# Mutating a minibinder against a pyruvate dehydrogenase acetyltransferase

The target is the dihydrolipoyllysine-residue acetyltransferase component of a bacterial pyruvate dehydrogenase complex, and the sequence used here may be a single domain of it.

Target sequence: MMVTVKLPKLGELAEMAVLLEWRCAPGDVVVEGQALAEMETDKVTTDLPSPVAGKVVELLAGIDDEMTVGDPLLRIDTA

Starting minibinder, 83 residues: MSEKEKRLLAAVLEVASEFYKPKEVYVKIKSSNSAAAILRTEDGEFILIFASVDENENFLPTIAEIEKEDFEKLKKEGFKKIQ

Predicted structure:
């Protein structure tokens, strides 16, 4: 199963977020709930949890990218 | 069902209704600290919503787009229909 993880709404006013750091890379095996990325909104940081267990296929955003809700972040193949 | 589990289900259902117009909704408790919903939208999209609670008791939803065949497979993996 191939899933495309998208930026969720991270706060009341958070129509935008900045990708601070990836906590995974293509080829990595992740478990459900594993932190995939560190995101920042309104100077509050939070980890984005994986919605599935699987293998990271590609990262679709870069460090320091400004993103909006619904923007694609990464693809995971859930064998 | 525990109070944390009820809050997790409420979190995924809130995302489903706030951001989508769901036609079919299924939910599952994934662990003591996480829950998921899968839904088919009015526009024909298939969405997976995952919510977990962190050590500060914040509920952090994540959204993924999935394929129809994956939605159908997931329905058979312990999800309960609520809509």
């Amino acid at each position: 199963m191939m899933v495309t993880v998208k930026l969720p709404k991270l706060g009341e006013l958070a129509e935008m977020a900045v990708l601070l750091e990836w906590r995974c890379a293509p080829g990595d095996v992740v478990v459900e709930g594993q932190a995939l990325a560190e995101m920042e909104t309104d100077k509050v940081t939070t980890d984005l949890p994986s919605p599935v267990a699987g293998k990271v296929v590609e990262l679709l955003a870069g460090i320091d990218d400004e993103m909006t809700v619904g923007d694609p972040l990464l693809r995971i193949d859930t064998a | 069902m525990s109070e944390k589990e009820k809050r997790l289900l409420a979190a995924v259902l809130e995302v489903a209704s706030e951001f989508y117009k769901p036609k079919e909704v299924y939910v599952k408790i994934k662990s003591s600290n996480s829950a998921a919903a899968i839904l088919r939208t009015e526009d024909g999209e298939f969405i997976l919503i995952f919510a977990s609670v962190d050590e500060n008791e914040n509920f952090l939803p994540t959204i993924a787009e999935i394929e129809k065949e994956d939605f159908e497979k997931l329905k058979k993996e312990g999800f309960k229909k609520i809509q």

The site combines the target's strand from Met2 to Lys6, the following loop through Leu10, and a patch around Glu32, Gly33, Pro49 and Pro51. The binder's fourth strand pairs with that target strand through backbone hydrogen bonds, while its third strand rests against the patch.

Nothing here has been measured: structures and effects on binding alike are computed. Each round mutates the best design so far, called the reference, and is compared with it.

## Round 1: Ile63 to Glu and Leu74 to Phe

Together, these mutations are computed to be neutral, so the starting design remains the reference. Glu63 keeps the backbone hydrogen bond to target Lys6 but gives up isoleucine's packing against target Pro8. Phe74 leaves target Met1 and only grazes target Val52. The salt bridge from binder Glu65 to target Lys6 also disappears. The contacts do not explain why these losses cost so little.

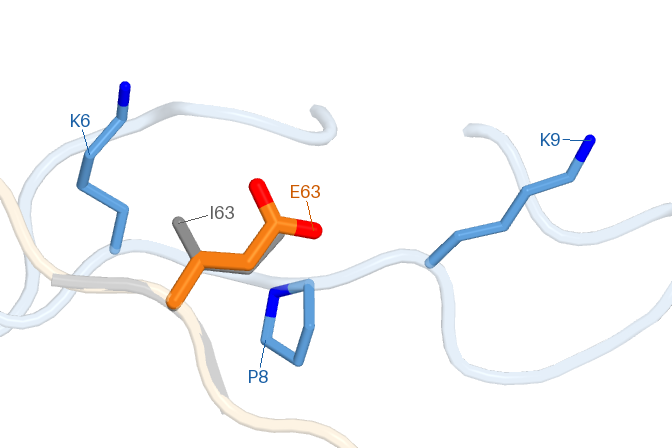
Ile63 to Glu near target Lys6, Pro8 and Lys9, with the old side chain gray, the new one orange and target residues blue. The close-ups each come from a single predicted structure, whose polar contacts are dashed; the description keeps to bonds found in a majority of the models.

## Round 2: Lys6 to Arg and Glu18 to Ser

This pair in the binder's first helix leaves predicted binding about the same and is not kept. Neither lysine nor arginine at binder position 6 holds a contact with the target, and Ser18 gives up only a faint touch on target Lys9. There appears to be little at stake in either change.

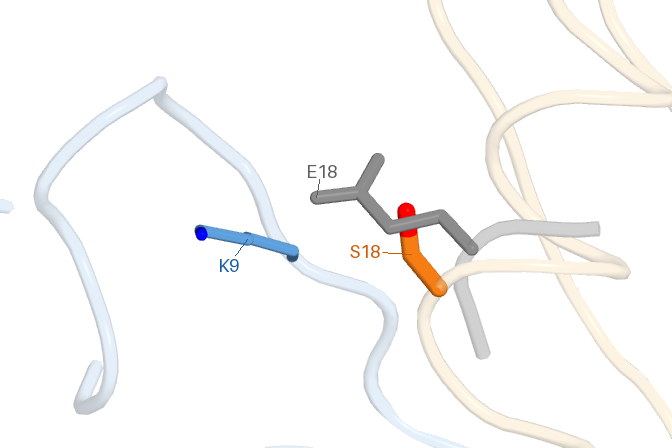
Glu18 to Ser, shown with target Lys9.

## Round 3: Ala64 to Thr and Glu65 to Tyr

The combination is computed to be strongly unfavorable and is discarded. In the reference, Ala64 lies lightly against target Val3, Thr4, Val5 and Pro51, while Glu65 bonds to the backbone of target Thr4 and forms a salt bridge with target Lys6. The mutant cannot be placed reliably on the target, so its contacts are unknown. Crowding by the branched threonine and loss of the charge pair are both plausible causes.

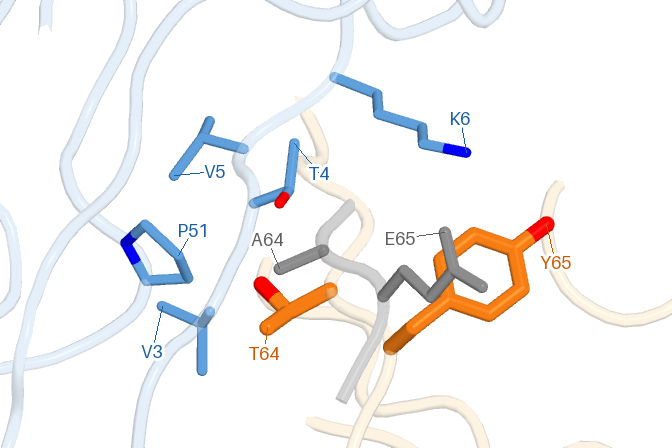
Ala64 to Thr and Glu65 to Tyr, with target Val3 through Lys6 and Pro51.

## Round 4: Thr62 to Ala and Ile63 to Met

These two changes are computed to be strongly favorable, and the mutant becomes the reference. Thr62 lies against target Leu48 and Pro51 and hydrogen bonds to the backbone of target Pro49, whereas Ala62 simply packs against both prolines. Met63 retains isoleucine's backbone bond to target Lys6 and its contact with Pro8, and adds packing along that lysine.

Nearby, binder Pro61 now meets target Pro8 and Leu10, and binder Glu18 replaces Phe19 against target Lys9. Removing two side chains that branch close to the backbone may let the strand settle more snugly, though neither mutation can be credited alone.

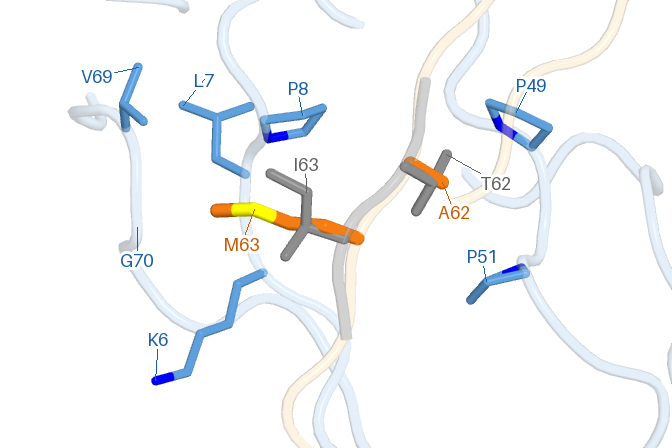
Thr62 to Ala and Ile63 to Met among target residues including Lys6, Pro8, Pro49 and Pro51.

## Round 5: Glu18 to Leu and Glu65 to Val

Replacing both glutamates is computed to be unfavorable, and the reference stands. Leu18 trades packing and a salt bridge with target Lys9 for contact with target Val69. Val65 keeps the backbone bond to target Thr4 and still lies against target Lys6, but cannot pair with its charge. Hydrophobic contact seems a poor substitute for two salt bridges along this positively charged edge.

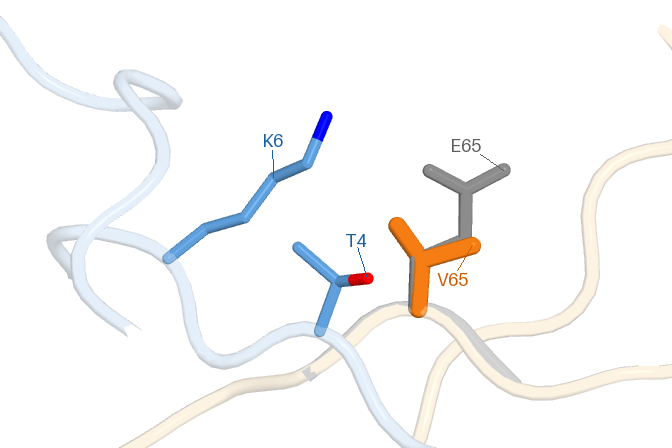
Glu65 to Val beside target Thr4 and Lys6.

## Round 6: Ser34 to Val and Phe50 to Met

The computed effect is unfavorable, so neither mutation carries forward. Binder position 34 only brushes target Glu32 with either side chain. Phe50 covers target Glu32, Gly33, Pro49 and Pro51, of which Met50 reaches just Glu32 and Pro51. Binder Pro61 also loses target Leu10, and binder Ala64 loses target Val5. A flat ring probably covers this glycine and proline surface better than a flexible chain does.

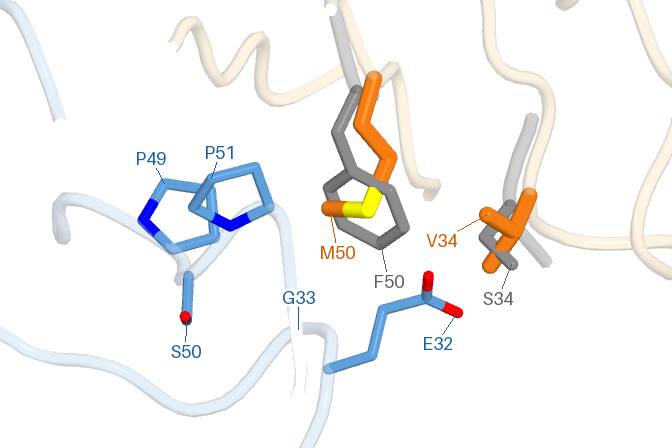
Ser34 to Val and Phe50 to Met, with target Glu32, Gly33 and Pro49 through Pro51.

## Round 7: Met63 to Gly and Ile66 to Leu

This mutant is computed to be highly unfavorable and is set aside. Gly63 preserves the backbone bond but has no side chain to lay against target Lys6 and Pro8. Ile66 packs against target Val3, while Leu66 only skims it and Met1. Binder Phe19 and Leu74 gain contacts, but Glu18, Phe50 and Pro61 lose some. Thinner packing and glycine's flexibility within a strand could both contribute.

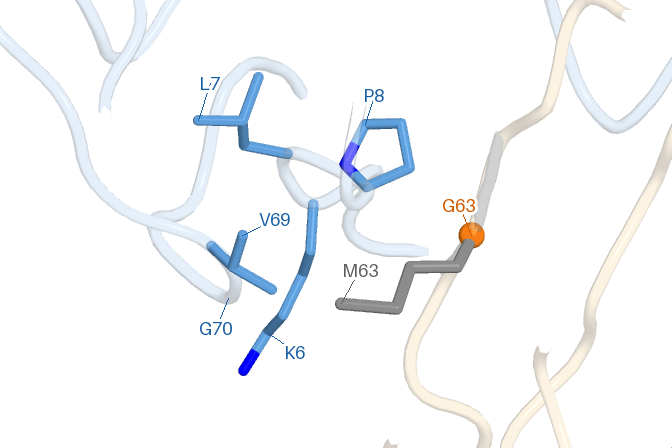
Met63 to Gly, with target Lys6 through Pro8, Val69 and Gly70.

## Round 8: Ala62 to Pro and Asp70 to Gln

A large unfavorable change is computed for this pair, leaving the reference in place. Pro62 touches target Pro49 and Pro51 as alanine does, and Gln70 keeps target Met1 while adding a hydrogen bond to target Thr78. However, binder Pro61 loses target Pro8 and Leu10, and binder Phe50 loses target Pro49. A second consecutive proline may distort the strand, outweighing new contacts from binder Phe19 and Leu48.

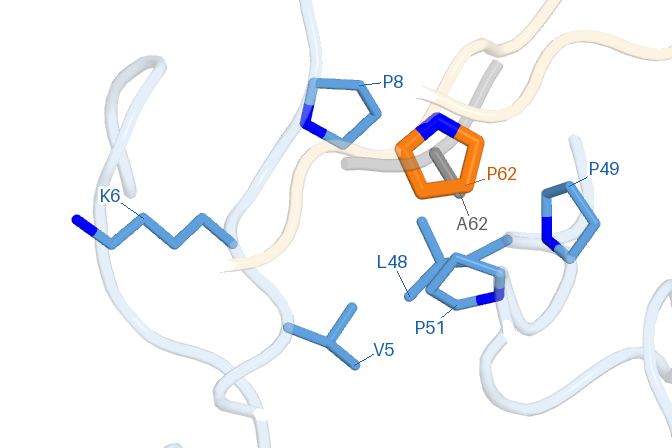
Ala62 to Pro amid target Val5, Lys6, Pro8, Leu48, Pro49 and Pro51.

## Round 9: Leu48 to Phe and Glu65 to Ser

These mutations are computed to be unfavorable and are dropped. Binder Phe48 turns leucine's light touch on target Pro51 and Val52 into firm packing. Ser65 keeps its backbone bond and packing but loses the salt bridge to target Lys6. Binder Glu18 also loses its bridge to target Lys9, and binder Phe50 slips off target Gly33 and Pro49. The added ring apparently cannot repay those losses.

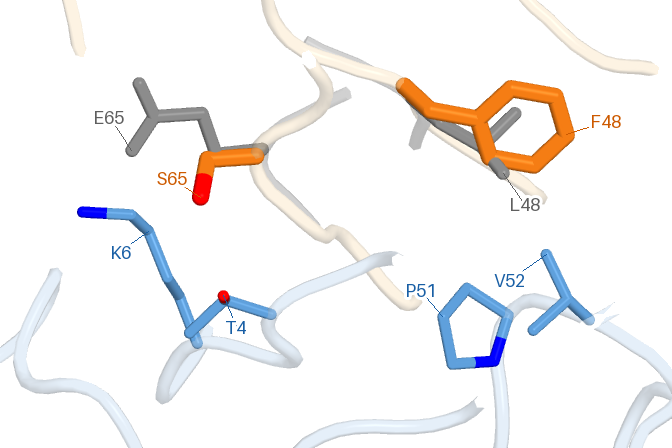
Leu48 to Phe and Glu65 to Ser, with target Thr4, Lys6, Pro51 and Val52.

## Round 10: Met63 to Asp and Glu65 to Val

Here the computed result is strongly unfavorable, and the reference is unchanged. Both backbone bonds survive, but Asp63 loses the packing against target Lys6 and Pro8, and Val65 loses the salt bridge. Binder Glu18 and Pro61 part from target Lys9 and Leu10, respectively. Val65 accompanies a smaller setback in round 5, which suggests that a short, charged residue at 63 adds to the cost.

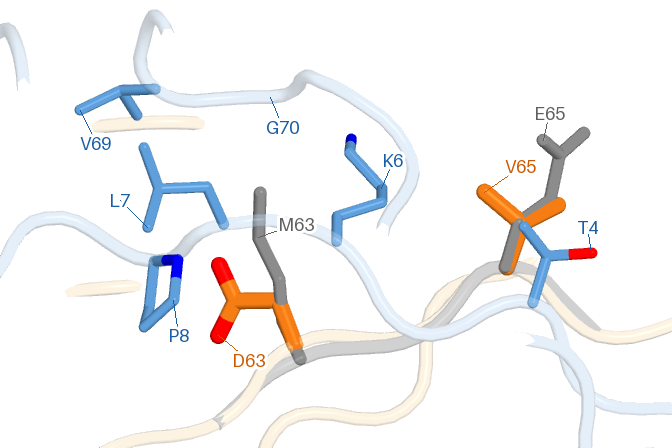
Met63 to Asp and Glu65 to Val near target residues including Thr4, Lys6 and Pro8.

## Round 11: Ala64 to Met and Ile66 to Leu

The pair is computed to be very unfavorable and is not adopted. Ala64 sits against target Val3 and Val5; Met64 keeps Val3 but swaps Val5 for Pro51 and Val52. Leu66 loses hold of the target, binder Glu65 loses its backbone bond to target Thr4, and binder Phe19 replaces Glu18 at target Lys9. Bulk at 64 may pry the strands apart, consistent with round 3, although Leu66 could share the blame.

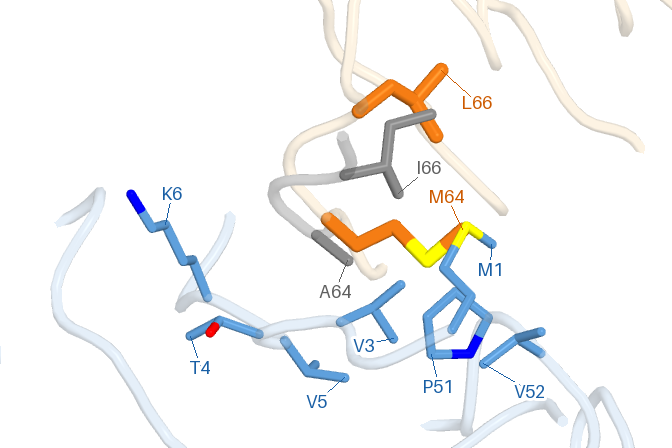
Ala64 to Met and Ile66 to Leu, with target Met1, Val3 through Lys6, Pro51 and Val52.

## Round 12: Glu18 to Ser and Ser52 to Met

The computed effect is favorable, and both mutations enter the reference. Ser52 scarcely reaches target Pro49, whereas Met52 packs against it and Gly33. Ser18 lets go of target Lys9, but binder Glu14 takes over the salt bridge. Binder Lys30 gains packing against target Glu32, while Met63 loses its packing against target Lys6. Since Ser18 belongs to a neutral pair in round 2, methionine's added nonpolar coverage is a plausible explanation, though it is not tested alone.

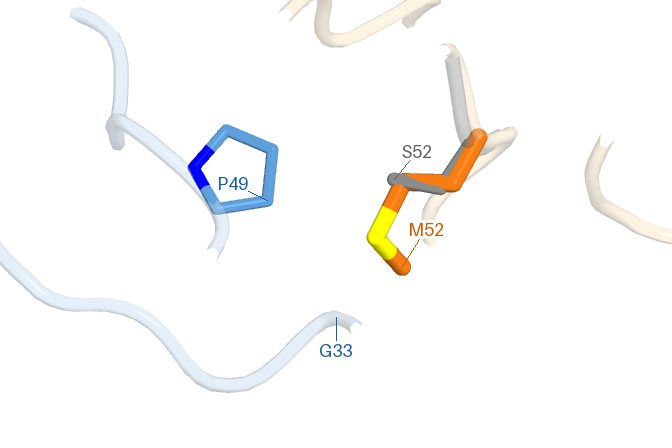
Ser52 to Met beside target Gly33 and Pro49.

## Round 13: Phe50 to Tyr and Lys73 to Glu

Essentially no change is computed, so the reference stays. Tyr50 covers target Glu32, Gly33, Pro49 and Pro51 just as phenylalanine does, and binder position 73 makes no lasting contact with either charge. The aromatic ring seems to be what matters at 50.

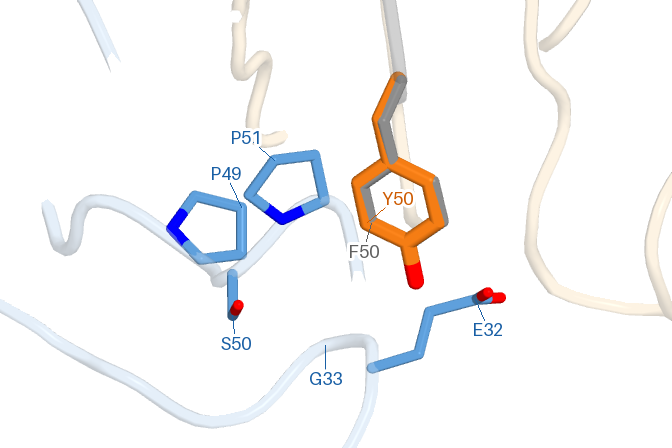
Phe50 to Tyr, with target Glu32, Gly33 and Pro49 through Pro51.

## Round 14: Lys30 to Tyr and Met63 to Gln

This combination is computed to be unfavorable and is left behind. Tyr30 still lies against target Glu32 but cannot form lysine's salt bridge. Gln63 retains methionine's contacts, adding packing against target Lys6 and a hydrogen bond to the backbone of target Leu7. Meanwhile, binder Glu14 and Glu65 lose their bridges to target Lys9 and Lys6. The missing charge pairs may outweigh glutamine's gains.

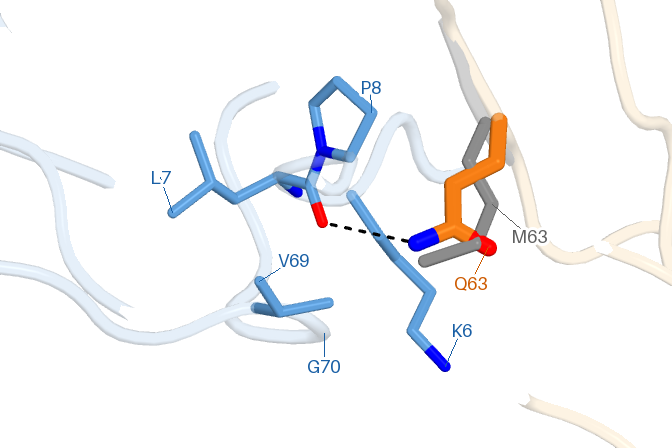
Met63 to Gln near target Lys6 through Pro8, Val69 and Gly70.

## Round 15: Met52 to Ala and Met63 to Ile

Exchanging these methionines is computed to be unfavorable, so both remain. Ala52 no longer reaches target Gly33 or Pro49, and binder Glu14 loses its salt bridge. Ile63 keeps the backbone bond and target Pro8 while adding packing against target Lys6 and Leu7. The uncovered patch may be the main cost, though isoleucine's extra contacts need not mean a better fit.

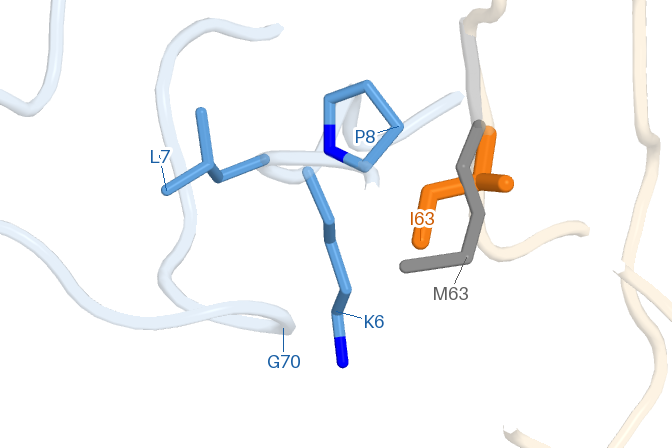
Met63 to Ile, with target Lys6 through Pro8 and Gly70.

## Round 16: Phe50 to Tyr and Pro61 to Asp

An unfavorable effect is computed, and the reference holds. Tyr50 again preserves the ring's contacts, while Asp61 keeps target Pro8 but loses Leu10. Because Tyr50 appears tolerated in round 13, aspartate is the likelier cause, perhaps because it puts a charge beside a nonpolar part of the loop.

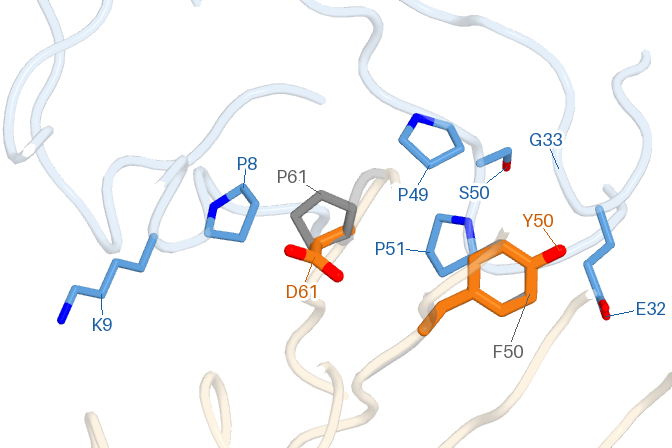
Phe50 to Tyr and Pro61 to Asp among target residues including Pro8, Lys9, Glu32 and Pro49.

## The resulting design

The best design comes from round 12 and carries Glu18 to Ser, Ser52 to Met, Thr62 to Ala and Ile63 to Met. It is computed to be far more favorable than the start, with a confidently predicted interface.

Final sequence: MSEKEKRLLAAVLEVASSFYKPKEVYVKIKSSNSAAAILRTEDGEFILIFAMVDENENFLPAMAEIEKEDFEKLKKEGFKKIQ

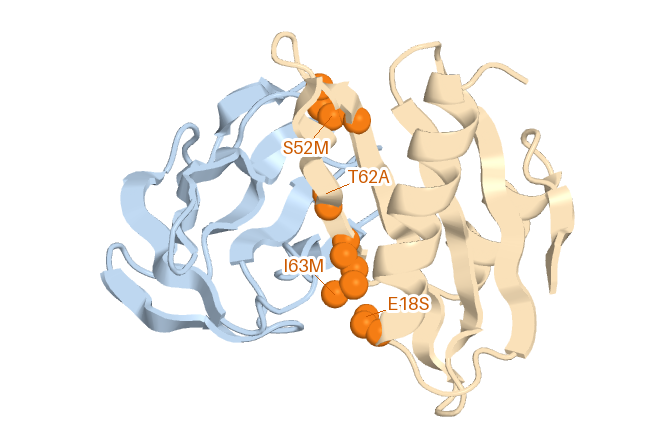
The whole final complex, with the target pale blue, the binder pale orange and side chains that differ from the start as orange spheres.

## What this target wants from a binder

Because mutations come in pairs, preferences at single positions are inferences. The predictions favor a closely seated strand, with binder positions 63 and 65 bonded to the backbone of target Lys6 and Thr4. Along it, they favor small alanines at 62 and 64, proline at 61 against target Pro8 and Leu10, methionine at 63 over target Pro8, and isoleucine at 66 against target Val3. Binder Leu60 and Asp70 add contacts with target Pro49 and Met1.

Over the target's glycine and proline patch, they favor an aromatic ring at 50 and a long nonpolar side chain at 52. Complementary charges complete the interface: binder Lys30 with target Glu32, Glu65 with target Lys6, and a first-helix glutamate with target Lys9.

The predictions argue against larger residues at 64, proline at 62, aspartate at 61, and glycine or aspartate at 63. Leucine at 66 and uncharged replacements at 30 or 65 appear only in unfavorable pairs. A new contact is not enough to improve predicted binding here when strand packing or several salt bridges are lost along with it.